Q: What surface of the target does this nanobody cover?

A: It covers a patch of helix and loop on an AlpA family phage regulatory protein from Chromatiaceae, where hydrophobic side chains lie among charged ones. All structures and binding outcomes here are predictions, with no measured affinities behind them.

Q: The target sequence is: MHTPATPRRYLRERALAEHLSVHRSTLRRWVARGLMPAPIRLGLRTVVWDAEEIEHWQAARAAAPRGQPE

The starting nanobody, numbered sequentially along its chain, is: QVQLVESGGGSVQAGGSLRLSCVASGDTYAIRSMGWFRQAPGKEREGVAALNTRSGDTYYADSVKGRFTVSLDNAKNTVYLQMNSLKPEDTALYYCAAGFGTIGSRFTEEQVGYWGQGTQVTVSA

The predicted pose of the binder on its target:
Amino acid sequence: MHTPATPRRYLRERALAEHLSVHRSTLRRWVARGLMPAPIRLGLRTVVWDAEEIEHWQAARAAAPRGQPE
Amino acid sequence: QVQLVESGGGSVQAGGSLRLSCVASGDTYAIRSMGWFRQAPGKEREGVAALNTRSGDTYYADSVKGRFTVSLDNAKNTVYLQMNSLKPEDTALYYCAAGFGTIGSRFTEEQVGYWGQGTQVTVSA
Repeated sequence: MHTPATPRRYLRERALAEHLSVHRSTLRRWVARGLMPAPIRLGLRTVVWDAEEIEHWQAARAAAPRGQPE
Repeated sequence: QVQLVESGGGSVQAGGSLRLSCVASGDTYAIRSMGWFRQAPGKEREGVAALNTRSGDTYYADSVKGRFTVSLDNAKNTVYLQMNSLKPEDTALYYCAAGFGTIGSRFTEEQVGYWGQGTQVTVSA
């Protein structure tokens, strides 16, 4: 595993929820169910997502067929 | 964007072993879990084993614990399923699966972002 050459960008929960147009409780449910990238705990009360991971995830979901796996 | 290609399926007598391989190619940056499902004739597809790519933590279905081992070679983007002490009830089409989230106490189809085409495993008595 290699470290990216550029500084990582992070999104806090509220910003990510607004970005995806969902409520924060939906994000928490998706994470708990293993449906999206897990957040990173930076401190006791600070939880963030890696923006690049979210971008790749969104791209994959946008390209995927809806419905059953094939 | 991601292709998963399985290999290693085949026929074996009960008590035997097989090793399945699955190579992931394409934009694998967002993949956080990889693993295996299986579907026996007339049954629903079920999660068999999975590995979280960051933590290395694994999941196994109760029916395969102690007999199957999932492992990952990050350099080759390849997940393996070592299947020992095979039983006729292990006969199924085995699918490689990759997902974006963390696998905990359950491994279900809703967590899967990409599927392989499947490889047949047949265990004769």

How do they meet?

A: In CDR1, Asp27 hydrogen-bonds to target His56, Ala30 rests against that histidine, and Tyr29 lies across target Glu52, Glu53 and His56. Arg32 of CDR1 and Arg54 of CDR2 form salt bridges with target Glu53. In CDR3, Phe100 sits against target Trp57, Ala60 and Arg61, Glu110 pairs with target Arg33 and touches Leu35, and Gln111 hydrogen-bonds to that arginine's backbone. Each mutant is compared with the parent sequence, meaning the best design so far.

Q: What happens with Tyr29 to Asp and Gln111 to Arg?

A: The predicted effect is negative. No reliable pose emerges, so charge repulsion is only an inference: Asp29 would replace a ring beside the target's glutamates, and Arg111 would approach target Arg33.

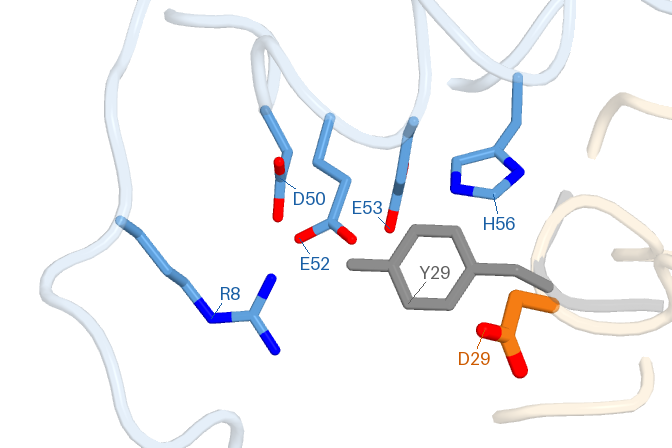
Tyr29 to Asp, overlaid on the parent pose near target Glu52, Glu53 and His56, with the old side chain gray, the new one orange and target residues blue. Throughout, dashed lines are the polar contacts of just the one model drawn; the discussion ignores those that don't recur across predictions.

Q: What about Ala30 to Gly, Thr102 to Ile, Phe107 to Tyr and Gln111 to Asn?

A: Together they have a positive predicted effect, and this becomes the parent sequence. In CDR3, Ile102 settles against target Ala38, which threonine only grazes, and the shorter Asn111 hydrogen-bonds to the backbone of both target Arg33 and Gly34. Gly30 gives up the contact with target His56, and position 107 has no lasting contact either way.

The pose also shifts, bringing Tyr29 against target Asp50, Phe100 against target His56 and CDR3's Tyr114 against target Ala60. A closer overall fit may explain the gain, but no single substitution can take the credit.

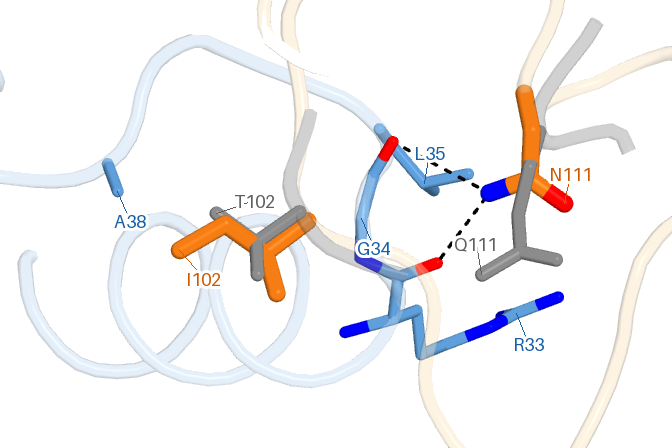
Gln111 to Asn and Thr102 to Ile, with target Arg33, Gly34, Leu35 and Ala38.

Q: And Ile102 back to Thr, with Glu110 to Arg?

A: The predicted effect is strongly negative. In the parent sequence, Ile102 contacts target Ala38 and Glu110 contacts target Leu35. The mutant cannot be placed with confidence, perhaps because it loses hydrophobic surface while adding positive charge near target Arg33.

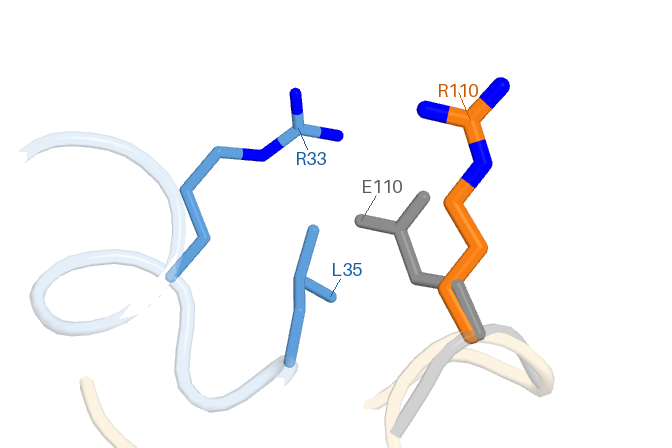
Glu110 to Arg, overlaid on the parent pose near target Arg33 and Leu35.

Q: How do Phe100 to Tyr and Glu110 to Tyr fare?

A: Their predicted effect is strongly negative. Phe100 nestles among target Pro37, His56, Trp57 and Ala60, where an added hydroxyl may be hard to bury, and a ring at 110 could crowd target Leu35. The new contacts are uncertain.

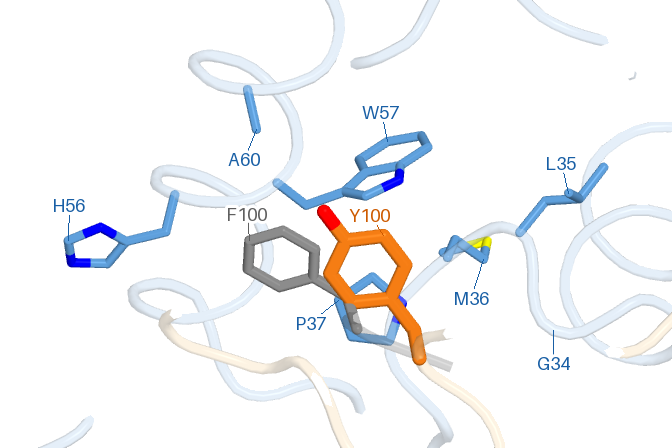
Phe100 to Tyr, with target Pro37, His56, Trp57 and Ala60.

Q: What of Arg32 to Phe with Gly101 to Phe?

A: A large negative effect is predicted, with no dependable pose. Phe32 cannot keep the salt bridge to target Glu53. Gly101, in CDR3, skims target Gly34 and Met36, where a ring probably lacks room.

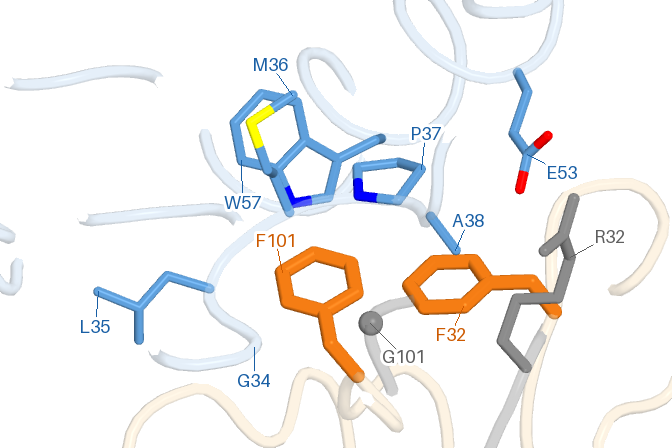
Gly101 to Phe and Arg32 to Phe, with target Gly34, Met36 and Glu53.

Q: What does Arg106 to Pro do?

A: Its predicted effect is strongly negative. The contacts do not explain this, since this CDR3 arginine sits near the like charge of target Arg33. Proline restricts the backbone and may distort the loop, though no trustworthy pose is available to show it.

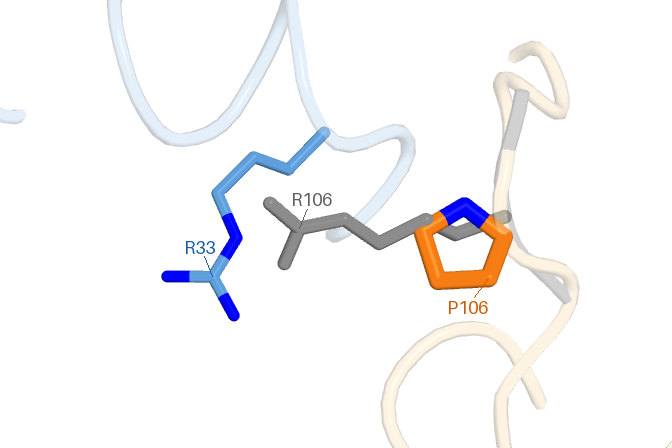
Arg106 to Pro, overlaid on the parent pose near target Arg33.

Q: And Gly101 to Asp?

A: The prediction is a large negative effect. Glycine's light contact with target Gly34 and Met36 gives way to an uncertain pose. There may be no space for a side chain, or the loop may need glycine's backbone freedom.

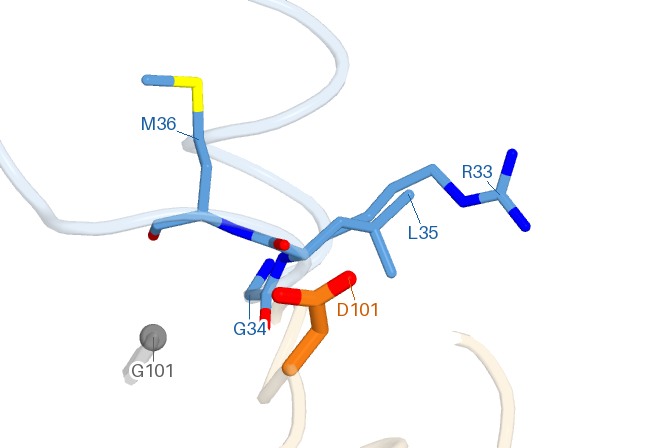
Gly101 to Asp, overlaid on the parent pose near target Arg33 through Met36.

Q: How about Phe100 to Ser?

A: The predicted effect is sharply negative. Small, polar serine is unlikely to replace the ring's packing against target Pro37, His56, Trp57 and Ala60, and no convincing pose remains. As a lone substitution, it points to Phe100 as an anchor.

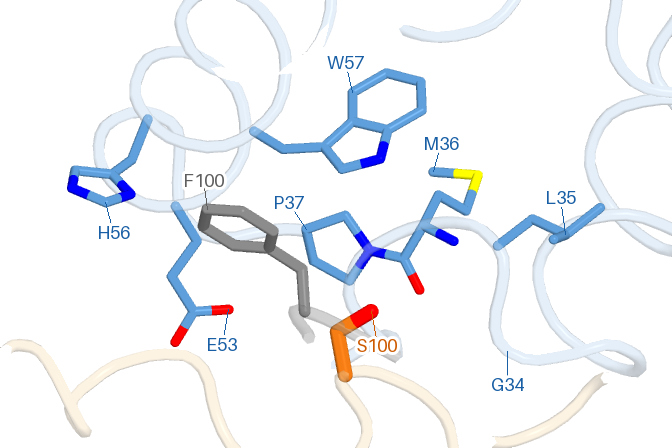
Phe100 to Ser, with target Pro37, His56 and Trp57.

Q: What follows from Tyr29 to His, Phe100 to Gly, Ile102 to Ala and Tyr114 to Met?

A: A strongly negative predicted effect follows, and the pose is unresolved. In the parent sequence, Tyr29 hydrogen-bonds to target Arg8 and Asp50, Phe100 fills its hydrophobic site, and Ile102 and Tyr114 cover target Ala38 and Ala60. All four contacts are probably eroded, but their shares cannot be separated.

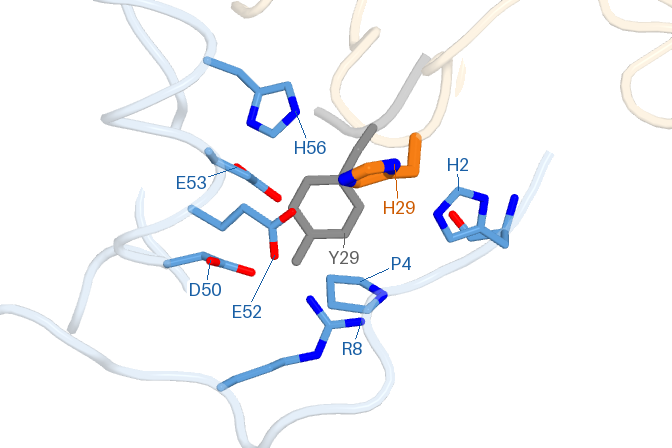
Tyr29 to His, overlaid on the parent pose near target Arg8, Asp50 and His56.

Q: What about Gly101 to Ser?

A: The predicted effect is strongly negative. Even this small, uncharged side chain beside target Gly34 and Met36 leaves no reliable pose. That suggests space or backbone geometry matters here, beyond any cost of aspartate's charge.

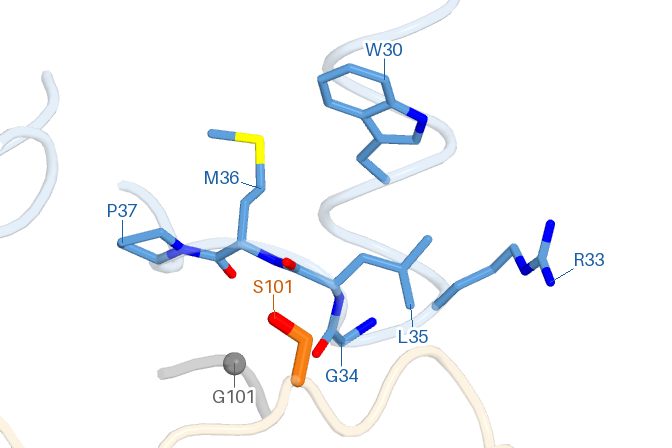
Gly101 to Ser, overlaid on the parent pose near target Gly34, Leu35 and Met36.

Q: And Thr28 to Val, Phe100 to Met, Gly101 to Lys and Tyr114 to Glu?

A: This set has a large negative predicted effect. Thr28 in CDR1 has no stable contact to lose, but the other substitutions remove two rings from around target Ala60 and put a long side chain beside target Gly34. Any could contribute, and the mutant's placement is unclear.

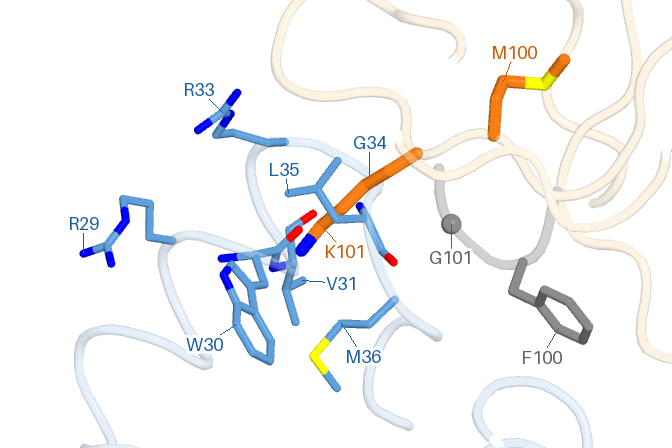
Phe100 to Met and Gly101 to Lys, overlaid on the parent pose near target Arg33 through Met36.

Q: How do Tyr29 to Phe, Phe100 to Ile, Asn111 to Lys and Gly113 to Ser fare?

A: Their predicted effect is strongly negative, with no settled pose. Phe29 lacks the hydroxyl for bonding to target Arg8 and Asp50, Ile100 is branched where the parent has a flat ring, and Lys111 probably loses the bonds to the target backbone. Gly113 in CDR3 only brushes target Ala60. No one cause is isolated.

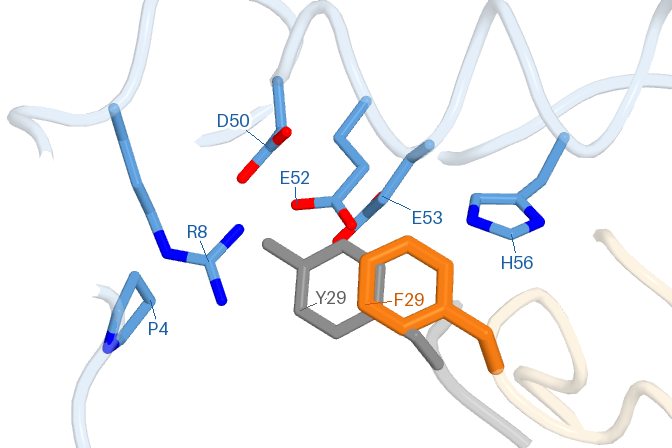
Tyr29 to Phe, with target Arg8, Asp50, Glu52, Glu53 and His56.

Q: What does Gly104 to Ser do?

A: The predicted effect is strongly positive, and the mutant becomes the parent sequence. This CDR3 position goes from no lasting contact to a faint touch on target Ala32, too little to explain the gain. Serine may steady the loop by reducing its flexibility.

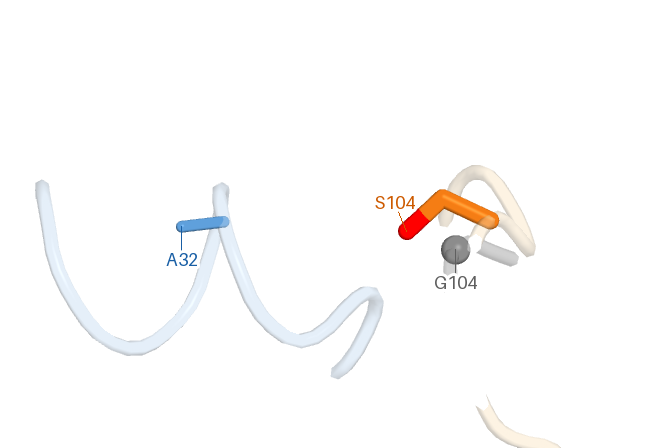
Gly104 to Ser, with target Ala32.

Q: And Ser105 to Lys?

A: The predicted effect is about neutral, so Ser105 stays. Neither side chain at this CDR3 position engages the target consistently, which may be why added length and charge matter little.

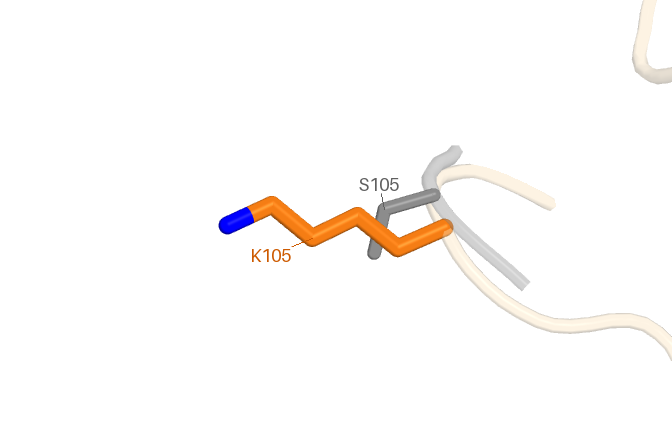
Ser105 to Lys, with no target residue near enough to draw.

Q: What about Asn52 to Asp with Glu110 to Gln?

A: A positive effect is predicted, and both enter the parent sequence. Position 52 in CDR2 makes no stable contact before or after. Glu110, which at this stage pairs with target Arg33 and touches Leu35, gives way to a glutamine lying against target Pro69. The salt bridge from binder Arg32 to target Glu53 also disappears. The contacts do not readily explain a gain despite two lost salt bridges, although exposed ion pairs often contribute little.

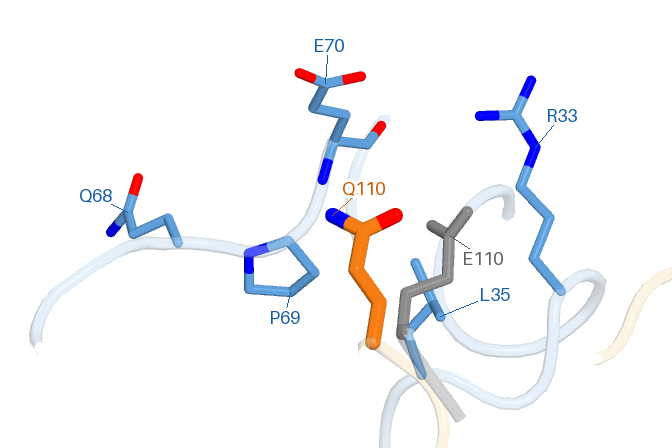
Glu110 to Gln, with target Arg33, Leu35 and Pro69.

Q: What happens with Gly30 to Asp and Arg106 to Phe?

A: The predicted effect is strongly negative, and the pose becomes uncertain. Gly30 grazes target Glu53, so an aspartate there could be repelled. Arg106 has no lasting contact in this parent sequence, but phenylalanine might still alter its loop.

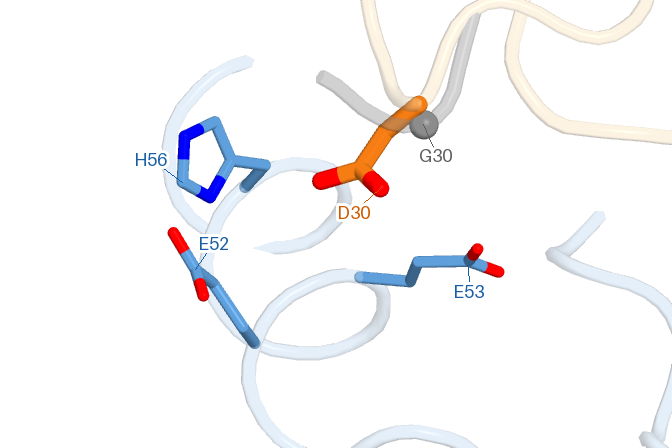
Gly30 to Asp, overlaid on the parent pose near target Glu52, Glu53 and His56.

Q: And Arg106 to Ser?

A: This has an essentially neutral predicted effect, and Arg106 is kept. Neither residue holds a contact with the target. Arginine itself seems dispensable, which suggests that the proline result, from an earlier parent sequence, reflects backbone strain.

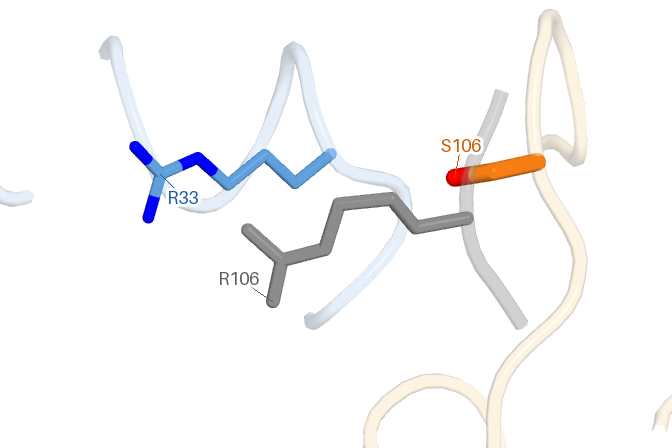
Arg106 to Ser, with target Arg33.

Q: Which design is best overall?

A: It carries Ala30 to Gly, Asn52 to Asp, Thr102 to Ile, Gly104 to Ser, Phe107 to Tyr, Glu110 to Gln and Gln111 to Asn. Relative to the start, the predicted effect is strongly positive, and the interface is modelled with confidence.

Its sequence is: QVQLVESGGGSVQAGGSLRLSCVASGDTYGIRSMGWFRQAPGKEREGVAALDTRSGDTYYADSVKGRFTVSLDNAKNTVYLQMNSLKPEDTALYYCAAGFGIISSRYTEQNVGYWGQGTQVTVSA

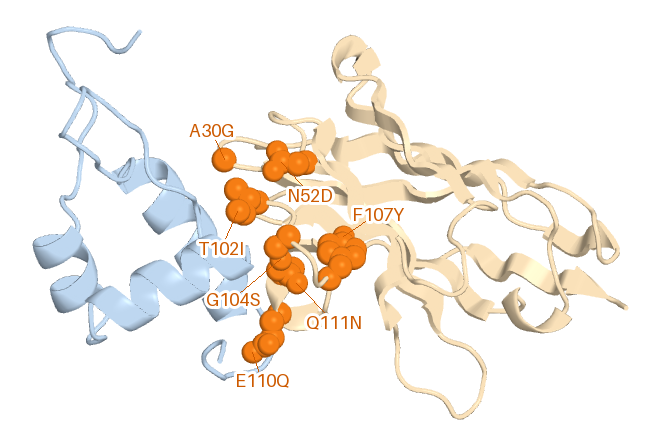
The whole final complex, with the target pale blue, the binder pale orange and side chains that differ from the start as orange spheres.

Q: What does this target want from a binder?

A: The predictions favor two aromatic anchors: phenylalanine at 100 against target Pro37, His56, Trp57 and Ala60, and tyrosine at 29, lying across the acidic patch and bonding to target Arg8 and Asp50. Around them, Asp27 bonds to target His56, Arg54 pairs with target Glu53, and Tyr114 covers target Ala60.

In CDR3 they favor glycine at 101 and serine at 104. Hydrophobic Ile102, neutral Gln110 and the short amide of Asn111, which reaches the target backbone, are favored too, though only as parts of combined substitutions.

They argue against replacing Phe100, adding a side chain at 101 or putting proline at 106. Less directly, they disfavor acidic residues at 29 and 30, near the target's glutamates, and basic ones at 110 and 111, near target Arg33.